# Reading a Nanobody Interface on a LacI-Family Regulator

The target is a transcriptional regulator of the LacI family from Salmonella enterica, and the sequence here may be only one of its domains. The binder is a nanobody. Its site on the target poses a mixed chemical problem: two neighbouring arginines (Arg33 and Arg34), an acid (Glu88), a nonpolar surface around Pro65 and Phe91, and a loop from Ala60 to Val64 with exposed backbone. Which side chains can serve all of these at once?

Every structure and every outcome below is computed, not measured, so real binding could differ from what the models say.

Target sequence: MDLTPTPLDMLVGFSHEKVGQATGEYLLSKGYRRPGLLWTADRRAAQRKQGLCSVLQRHAIHAVPQVDVPLPASLSLGRSGLSQLFDEGTFDVIVCSSDTLAQGAMMEAESRGCASRMI

Starting nanobody: EVQLVESGGGLVQAGGSLRLSCVASGITIRGNTMAWYRQPPGNERDWVATIRLRTTSYADSVKGRFTVSRDNAKNTLYLQMNSLEPEDTATYYCWDEDNDIWGQGTLVTVSS

Co-folded model of the target and the binder:
């Protein structure tokens, strides 16, 4: 950790909430309307979720089903989390908080023959 | 023919409760995103509540007082309205977002 004072430029560099907002804008630009979330419980993922959901809410996507998984993320948690979402209903896109969850979720979707998109 | 038919509206005193029903025919609402909207007299239609699967969401003005739910066996969406206030006076509409179908509405009048 650097012991020097943090400059203002570092504080403005980026935020996880803004990354989440960009994700939400991307989903809307592709026409997705029925997202589901497969999400880890860490602080940075929570900030990305807040940004994502704020964009979705502004565009009248008010209810977004989700499965929260414990850390650390794994392929098996990705598989079981997606299975839980799909047992509840249908989705046109699944947003995962990590690449490992996305990989596990894609494996489960392929085994089911589902057409849902992972991001 | 696909229809959404709301019922359960009426006149109620402030502080009272009502339960609205929205019966779907010609479609199955299971798995669909369903919502309640309301239109106060002389105003635009406002979002009230949405249910998708087991996830629910509410407008700030009704949070804690209203509960949206559905009974898939009866193909019916519900809105339980408690602690009603005169500002809740409106025509309440059911909406199936997936099929873009609206009901004809049911009038709720809350008297002081």
């Amino acid at each position: 950790m650097d012991l020097t004072p943090t400059p203002l430029d570092m504080l403005v560099g980026f935020s996880h909430e803004k990354v989440g907002q960009a994700t939400g804008e991307y989903l809307l630009s592709k026409g997705y309307r029925r997202p589901g979330l497969l999400w880890t419980a860490d602080r940075r993922a929570a900030q990305r979720k807040q940004g994502l959901c704020s964009v979705l809410q502004r565009h009248a996507i008010h209810a977004v089903p989700q499965v929260d998984v414990p850390l650390p993320a794994s392929l098996s948690l990705g598989r079981s989390g997606l299975s839980q979402l799909f047992d509840e209903g249908t989705f046109d896109v699944i947003v995962c908080s990590s690449d490992t969850l996305a990989q596990g979720a894609m494996m489960e979707a392929e085994s089911r023959g589902c057409a849902s998109r992972m991001i | 023919e696909v229809q959404l038919v709301e019922s359960g509206g009426g006149l109620v005193q402030a502080g009272g409760s009502l339960r609205l029903s929205c019966v779907a025919s010609g479609i199955t609402i299971r798995g669909n995103t369903m919502a309640w909207y309301r239109q106060p007299p002389g105003n635009e239609r406002d979002w009230v509540a949405t249910i998708r699967l087991r996830t629910t969401s509410y407008a700030d003005s009704v949070k804690g007082r209203f509960t949206v739910s559905r009974d898939n066996a009866k193909n019916t969406l519900y809105l339980q309205m408690n602690s009603l206030e005169p500002e809740d006076t409106a025509t309440y509409y059911c909406w199936d977002e997936d099929n873009d179908i609206w009901g004809q509405g049911t009038l709720v009048t809350v008297s002081s």

Residues are numbered sequentially along each chain, not by an antibody scheme. The starting design is the first reference. Its CDR2 supplies most of the contacts, while Gly31 in CDR1 and Asp98 in CDR3 both reach the target's Arg34.

## The CDR2 strand and the acid of CDR3

What happens if the reference takes T55Q + D98Y? Thr55, in CDR2, packs against the target's Ala63, Val64 and Pro65; Asp98, in CDR3, forms a salt bridge with the target's Arg34.

Result: With T55Q + D98Y, predicted affinity falls sharply, and the reference stays. The model gives no reliable placement for either new side chain. Tyr98 has no negative charge to offer Arg34, which probably hurts, but the larger Gln55 may share the blame.

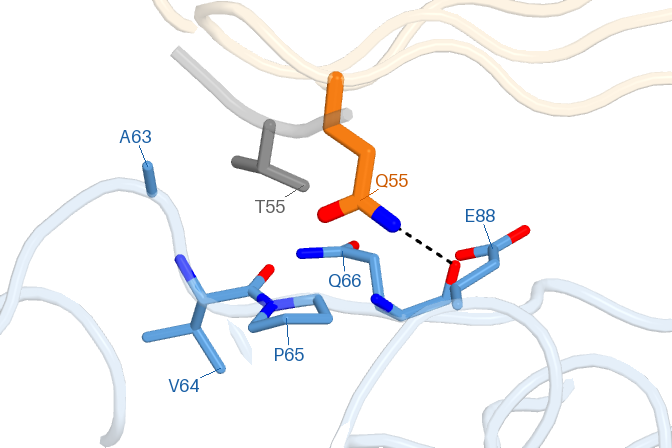
Close-up of T55Q with the old side chain in gray, the new one in orange and the target's residues, including Ala63, Val64 and Pro65, in blue. Dashes in these pictures mark polar contacts in a single prediction; a bond that most other predictions lack is treated as absent in the text.

What does L53N + D98N do to the same reference? Leu53, in CDR2, packs on the target's Pro65, Glu88, Gly89 and Phe91, and Asp98 holds its salt bridge with Arg34.

Result: The L53N + D98N mutant ranks worse in the model, so it is set aside. Neither asparagine is placed with confidence. Asn98 is neutral, so the charge pairing with Arg34 cannot survive; how much Asn53 adds to the loss is unresolved.

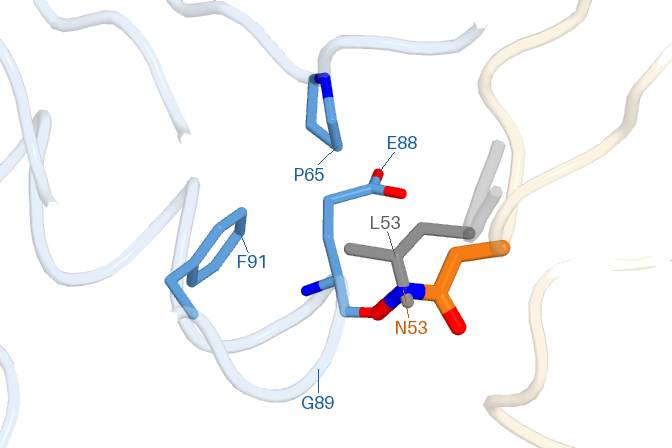
Close-up of L53N beside the target's Pro65, Glu88, Gly89 and Phe91.

Could a subtler change at Leu53 be tolerated, as in L53I + S57N? Ser57, near the end of CDR2, uses its side chain to hydrogen-bond to the backbone of the target's His62, and also packs on that residue.

Result: L53I + S57N is predicted to destabilize the complex, and the reference is kept. Isoleucine is as nonpolar as leucine, so lost greasiness is an unlikely explanation. Without a trustworthy pose for either residue, the contacts do not show which edit matters.

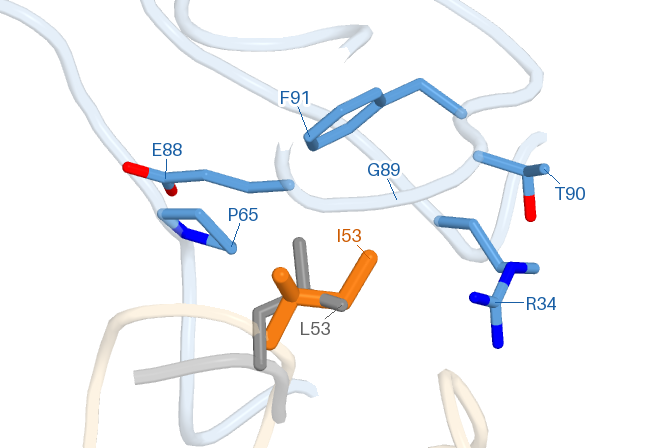
Close-up of L53I, laid onto the earlier design's pose, near the target's Arg34, Pro65, Glu88, Gly89, Thr90 and Phe91.

And if a positive charge arrives at that position, in L53R + E97D? Glu97, in CDR3, makes only slight contact with the target's Arg33 and Ala60.

Result: For L53R + E97D, predicted binding is much weaker, and the reference does not change. The model cannot settle where Arg53 or Asp97 goes. One likely factor is that Arg53 adds positive charge close to the target's Arg34, though the paired edit prevents a firm assignment.

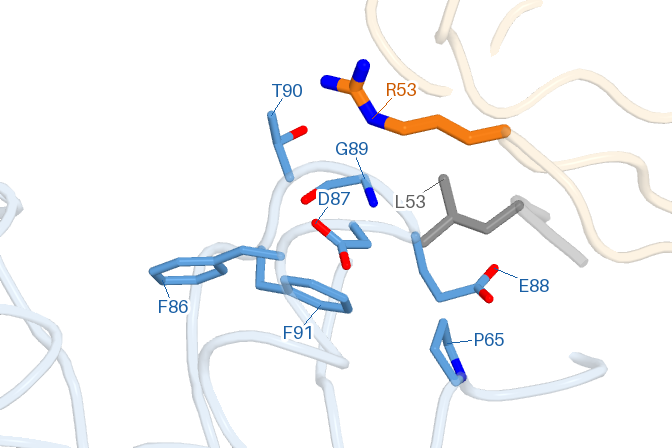
Close-up of L53R with the target's Pro65, Phe86, Asp87, Glu88, Gly89, Thr90 and Phe91.

## CDR1 and the far end of CDR2

How does the reference respond to G31P + S57N? Gly31, in CDR1, gives a hydrogen bond from its own backbone to the target's Arg34, while Ser57 bonds to the backbone of His62.

Result: Predicted binding is reduced by G31P + S57N, which is not carried forward. Both new residues lack a dependable pose. Proline is more rigid than glycine and has no backbone N–H, so it may disturb CDR1, but Asn57 could equally be responsible.

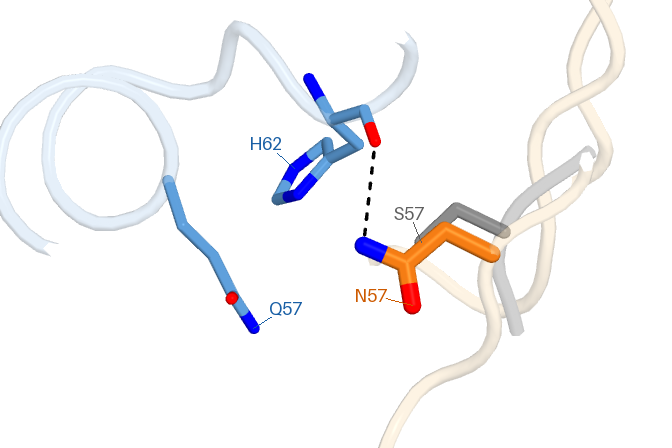
Close-up of S57N near the target's Gln57 and His62.

## The centre of CDR2

Is R52K a safe swap, since it preserves the positive charge? Arg52 sits mid-CDR2. Its side chain hydrogen-bonds to the backbone of the target's Arg34 and Pro35 and packs on Arg34, Pro65 and Phe91, despite lying near Arg34's like charge.

Result: R52K ranks far worse in the model, and the reference holds. This is a single edit, so the loss belongs to it. Lysine keeps the charge but has fewer hydrogen-bonding groups than arginine, a plausible reason; its new position is not confidently modelled.

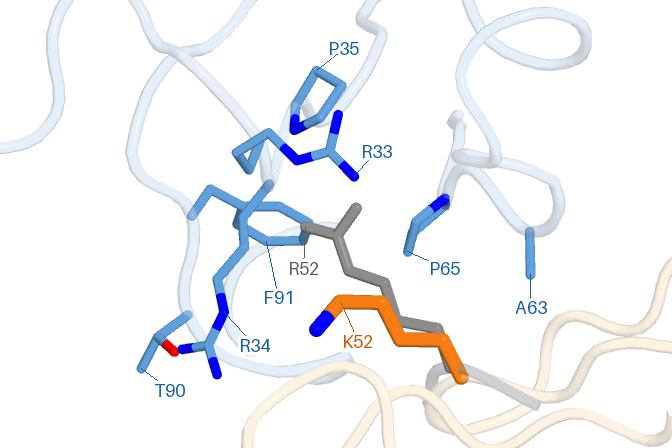
Close-up of R52K among the target's Arg33, Arg34, Pro35, Ala63, Pro65, Thr90 and Phe91.

What if Leu53 becomes an acid, L53D, with everything else unchanged?

Result: L53D is predicted to stabilize the complex, and this mutant becomes the reference. Leucine's packing on Pro65, Glu88 and Phe91 is given up, while contact with Gly89 remains. In exchange, Asp53 forms a salt bridge with the target's Arg34, and opposite charges probably explain the gain. Nearby contacts shift too: Arg52 now bonds to the backbone of Ala63, Arg54 to that of Asp87, and Gly31 loses its bond to Arg34.

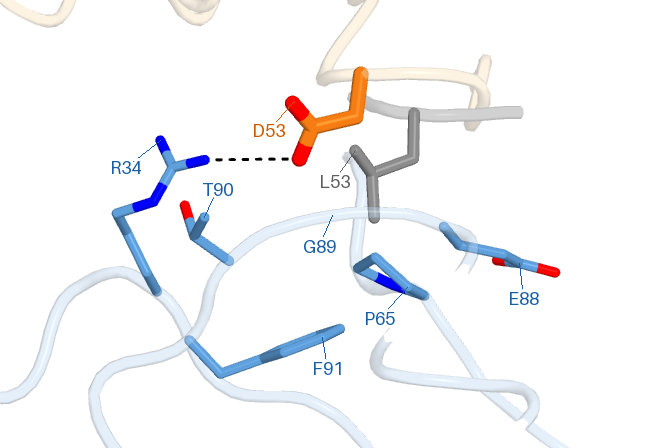
Close-up of L53D with the target's Arg34, Pro65, Glu88, Gly89, Thr90 and Phe91.

Can the new reference do without its two CDR2 arginines, as in R52S + R54I? Arg52 now bonds to the backbone of the target's Arg34, Pro35, Ala63 and Thr90, and Arg54 to the backbone of Asp87.

Result: With R52S + R54I, predicted affinity drops steeply, so the reference is retained. Neither replacement has a credible pose. Serine is much smaller than arginine and isoleucine cannot hydrogen-bond through its side chain, so lost reach and polarity are likely causes, not separable here.

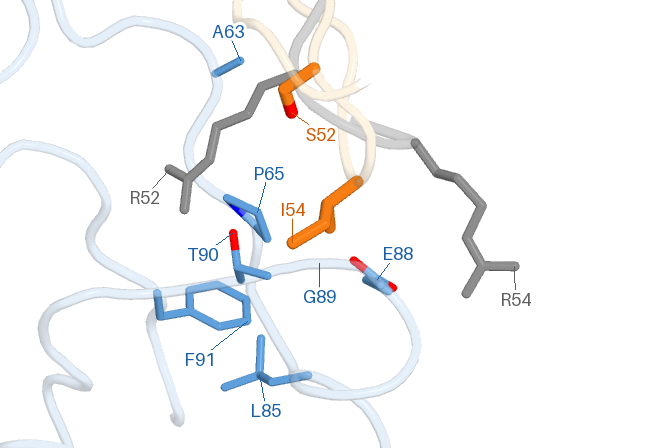
Close-up of R52S and R54I, laid onto the earlier design's pose, with the target's Ala63, Pro65, Leu85, Glu88, Gly89, Thr90 and Phe91.

How does D53F + R54P fare, replacing the acid that pairs with the target's Arg34 and the arginine that bonds to Asp87's backbone?

Result: D53F + R54P is predicted to weaken binding greatly, and it goes no further. Phenylalanine cannot supply the charge that Asp53 gave Arg34, and proline cannot replace Arg54's hydrogen bond. Either loss may contribute, and the modelled pose is too uncertain to say more.

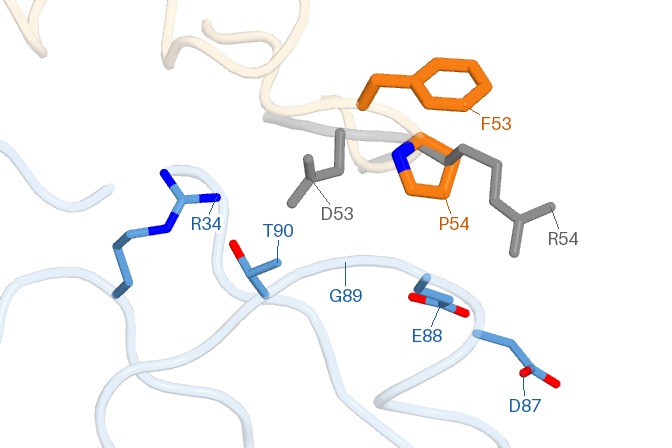
Close-up of D53F and R54P, laid onto the earlier design's pose, beside the target's Arg34, Asp87, Glu88, Gly89 and Thr90.

## The end of CDR2 and the CDR3 tip

Would more acid help, through S57E + D98E? In this reference Ser57 bonds to the backbone of the target's His62 and packs on Ala63, while Asp98 only just touches Arg34.

Result: The S57E + D98E mutant ranks far worse by prediction, leaving the reference in place. Glu98 keeps the negative charge, so charge alone does not account for the fall. Both glutamates are longer than the residues they replace and may fit poorly, but neither is placed reliably.

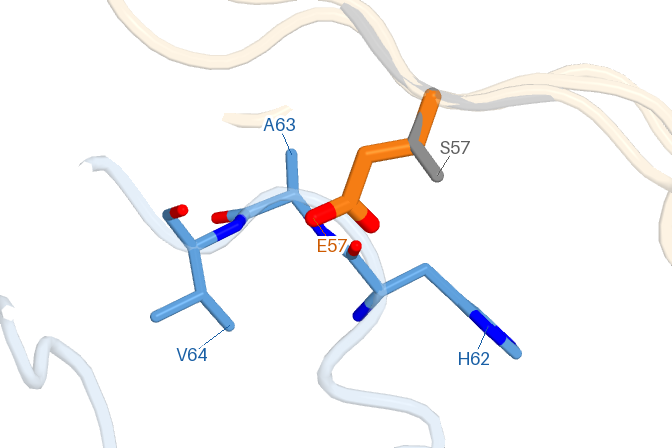
Close-up of S57E, laid onto the earlier design's pose, with the target's His62, Ala63 and Val64.

What about T33Q + E97F, one edit in CDR1 and one in CDR3? Thr33 scarcely meets the target's Arg34, whereas Glu97 now has a salt bridge with Arg33.

Result: Predicted binding is improved by T33Q + E97F, and the pair enters the reference. Gln33 hydrogen-bonds to the backbone of the target's Ala60 and Ala63. Phe97 surrenders the salt bridge but packs on Arg33, Ala60 and Ile61, and its own backbone bonds to Arg33. Added polar reach and aromatic surface plausibly outweigh the lost charge pair; the edits' shares are unknown.

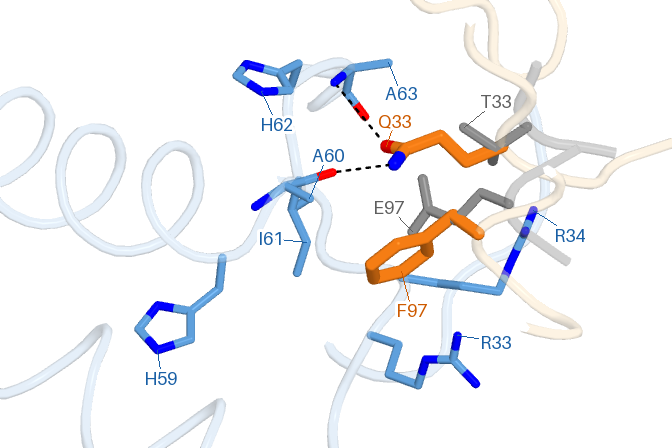
Close-up of T33Q and E97F with the target's Arg33, Arg34, His59, Ala60, Ile61, His62 and Ala63.

## The Arg34, Glu88 and Phe91 surface

Now both central residues change together, in R52F + D53G. Arg52 has its network of backbone hydrogen bonds, and Asp53 its salt bridge with the target's Arg34. Can the reference afford to lose both?

Result: With R52F + D53G, predicted affinity rises markedly, and this mutant becomes the reference. Phe52 makes no hydrogen bonds but packs on the target's Arg34, Ala63, Pro65 and Phe91. Gly53 merely grazes Glu88. An aromatic side chain suits this largely nonpolar surface and removes a like charge near Arg34, a likely benefit, though the two edits are not tested apart.

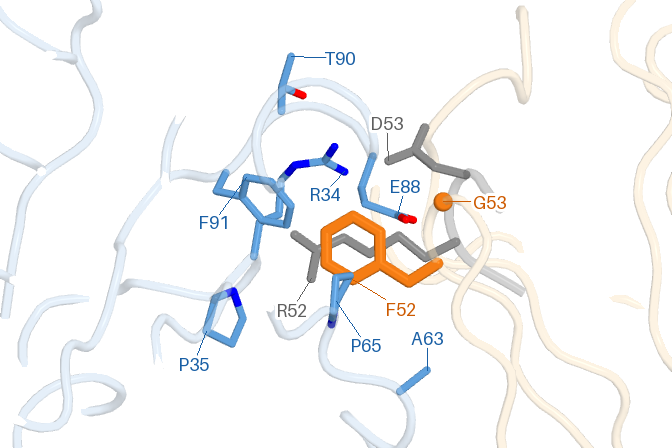
Close-up of R52F and D53G near the target's Arg34, Pro35, Ala63, Pro65, Glu88, Thr90 and Phe91.

Does the kind of positive charge matter at position 54, as tested by R54K? Arg54 currently forms a salt bridge with the target's Glu88.

Result: For R54K, predicted binding is essentially unchanged, and the reference stays. Lys54 makes only marginal contact with Glu88 in the model. That salt bridge therefore seems to contribute little here, perhaps because it is exposed to solvent.

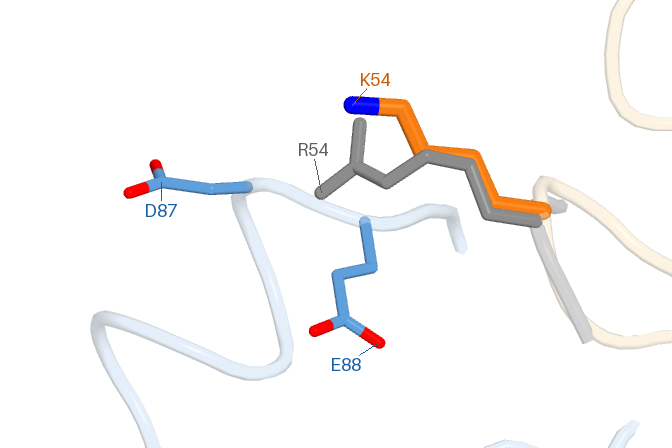
Close-up of R54K with the target's Asp87 and Glu88.

Can the aromatic ring and the serine be trimmed, in F52I + S57G? Phe52 packs on four target residues, and Ser57 bonds to His62's backbone while packing on His62 and Ala63.

Result: F52I + S57G is predicted to destabilize the complex strongly, and it is dropped. Ile52 still packs on the target's Arg34, Ala63 and Pro65 but loses Phe91. Gly57, having no side chain to hydrogen-bond, lightly touches His62 and Ala63. Gln33 also loses its bond to Arg33's backbone. Smaller side chains leave less contact, but the damage cannot be divided between them.

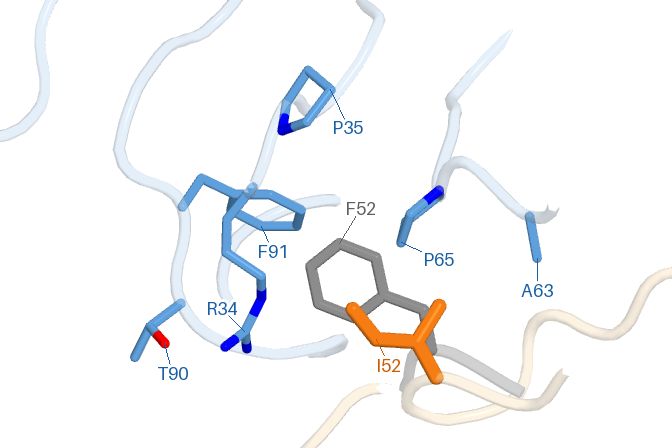
Close-up of F52I with the target's Arg34, Pro35, Ala63, Pro65, Thr90 and Phe91.

## The loop from Ala60 to Ala63

How does T50L + F97M behave? Thr50, at the start of CDR2, packs on the target's Ala63, and Phe97 packs on Arg33, Ala60 and Ile61.

Result: The T50L + F97M mutant ranks far worse in the model, and the reference remains. Methionine is nonpolar but not aromatic, and leucine brings no hydrogen-bonding group to a loop with exposed backbone. Either could matter; no confident placement decides between them.

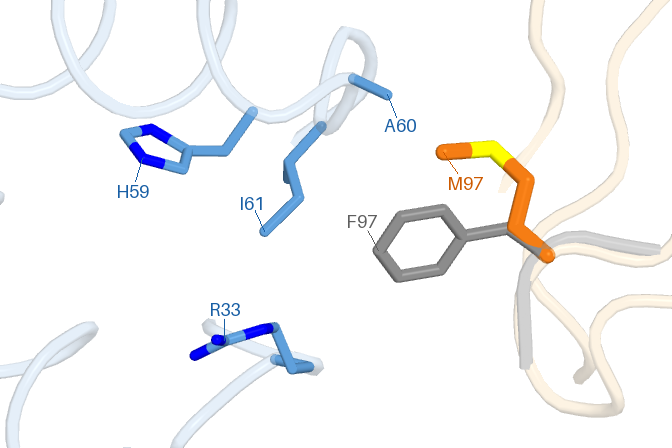
Close-up of F97M, laid onto the earlier design's pose, with the target's Arg33, His59, Ala60 and Ile61.

What if position 50 becomes polar and longer while position 53 regains a side chain, in T50Q + G53L?

Result: Predicted binding is stronger with T50Q + G53L, which becomes the reference. Gln50 hydrogen-bonds to the backbone of the target's Ala60, His62 and Ala63, and packs on the last two. Leu53 packs on Glu88, Gly89 and Phe91, where glycine had hardly any contact. Polar reach and nonpolar surface both plausibly help, in unknown proportion.

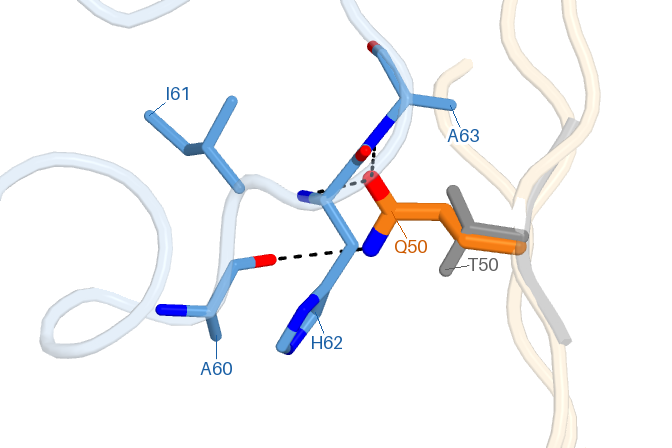
Close-up of T50Q with the target's Ala60, Ile61, His62 and Ala63.

## Phe91, Arg34 and their binder partners

Does the reference accept F52Y + L53R, which adds a hydroxyl at one position and a charge at the next?

Result: F52Y + L53R sharply lowers predicted affinity, so the reference is unchanged. Tyr52 remains aromatic but is more polar; Arg53 replaces a nonpolar side chain with a positive one near the target's Arg34. The charge is a reasonable suspect, but neither residue has a firm pose.

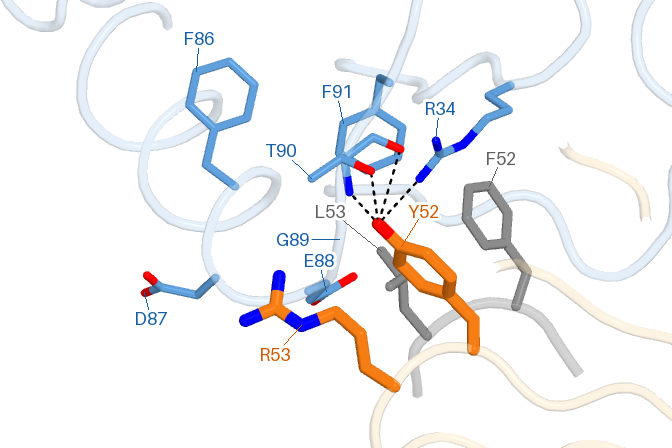
Close-up of F52Y and L53R with the target's Arg34, Phe86, Asp87, Glu88, Gly89, Thr90 and Phe91.

Finally for CDR3, what does D98N do alone? Asp98 packs on the target's Arg34 and forms a salt bridge with it.

Result: D98N ranks far worse by prediction, and the reference survives. Asn98 is similar in size but uncharged, and it barely meets Arg34. The modelled pose shifts as well: Gly31 loses its backbone bond to Arg34, Gln33 its bond to Arg33's backbone, and Gln50 its bond to His62's backbone. Since this edit stands alone, loss of the negative charge is the likely trigger.

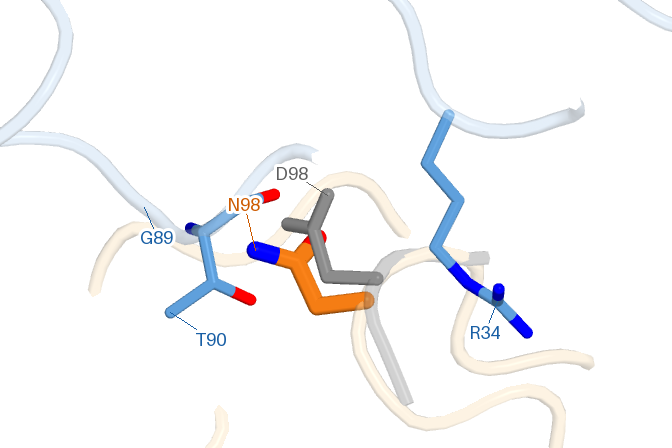
Close-up of D98N, with the old binder laid onto the new pose, near the target's Arg34, Gly89 and Thr90.

## What this target wants from a binder

The best design overall is the reference that came from T50Q + G53L. It differs from the start by T33Q, T50Q, R52F and E97F, with leucine back at position 53, and its predicted binding is far stronger than the starting design's.

Final design: EVQLVESGGGLVQAGGSLRLSCVASGITIRGNQMAWYRQPPGNERDWVAQIFLRTTSYADSVKGRFTVSRDNAKNTLYLQMNSLEPEDTATYYCWDFDNDIWGQGTLVTVSS

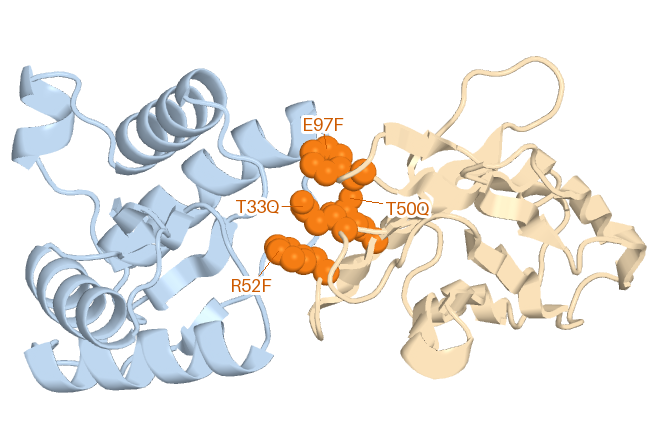
The whole final complex, with the target in pale blue, the binder in pale orange and the side chains that differ from the start as orange spheres.

The predictions favor an acid at position 98, specifically aspartate, facing the target's Arg34. D98N alone is costly, and tyrosine and glutamate also fail, though each came with a second edit. At position 52 they favor phenylalanine against Arg34, Ala63, Pro65 and Phe91. Lysine is a poor substitute for the original arginine, and isoleucine and tyrosine fail in place of phenylalanine, again in paired edits.

Along the Ala60 to Ala63 loop, long polar side chains at positions 33 and 50 suit the exposed backbone, and an aromatic at 97 suits Arg33, Ala60 and Ile61. Each of these arrived with a partner, so its own share is uncertain. Ser57 is best left alone: asparagine, glutamate and glycine all accompany losses, though never as the only edit.

Position 53 depends on its surroundings. Aspartate beats leucine beside Arg52, yet leucine works beside Phe52. Arginine fails in both settings, so added positive charge near Arg34 is best avoided. Position 54 tolerates arginine or lysine, while isoleucine and proline appear only in losing pairs. The broad lesson is to match Arg34 with an acid, cover the nonpolar surface with fitting nonpolar groups, and reach the loop backbone with polar ones.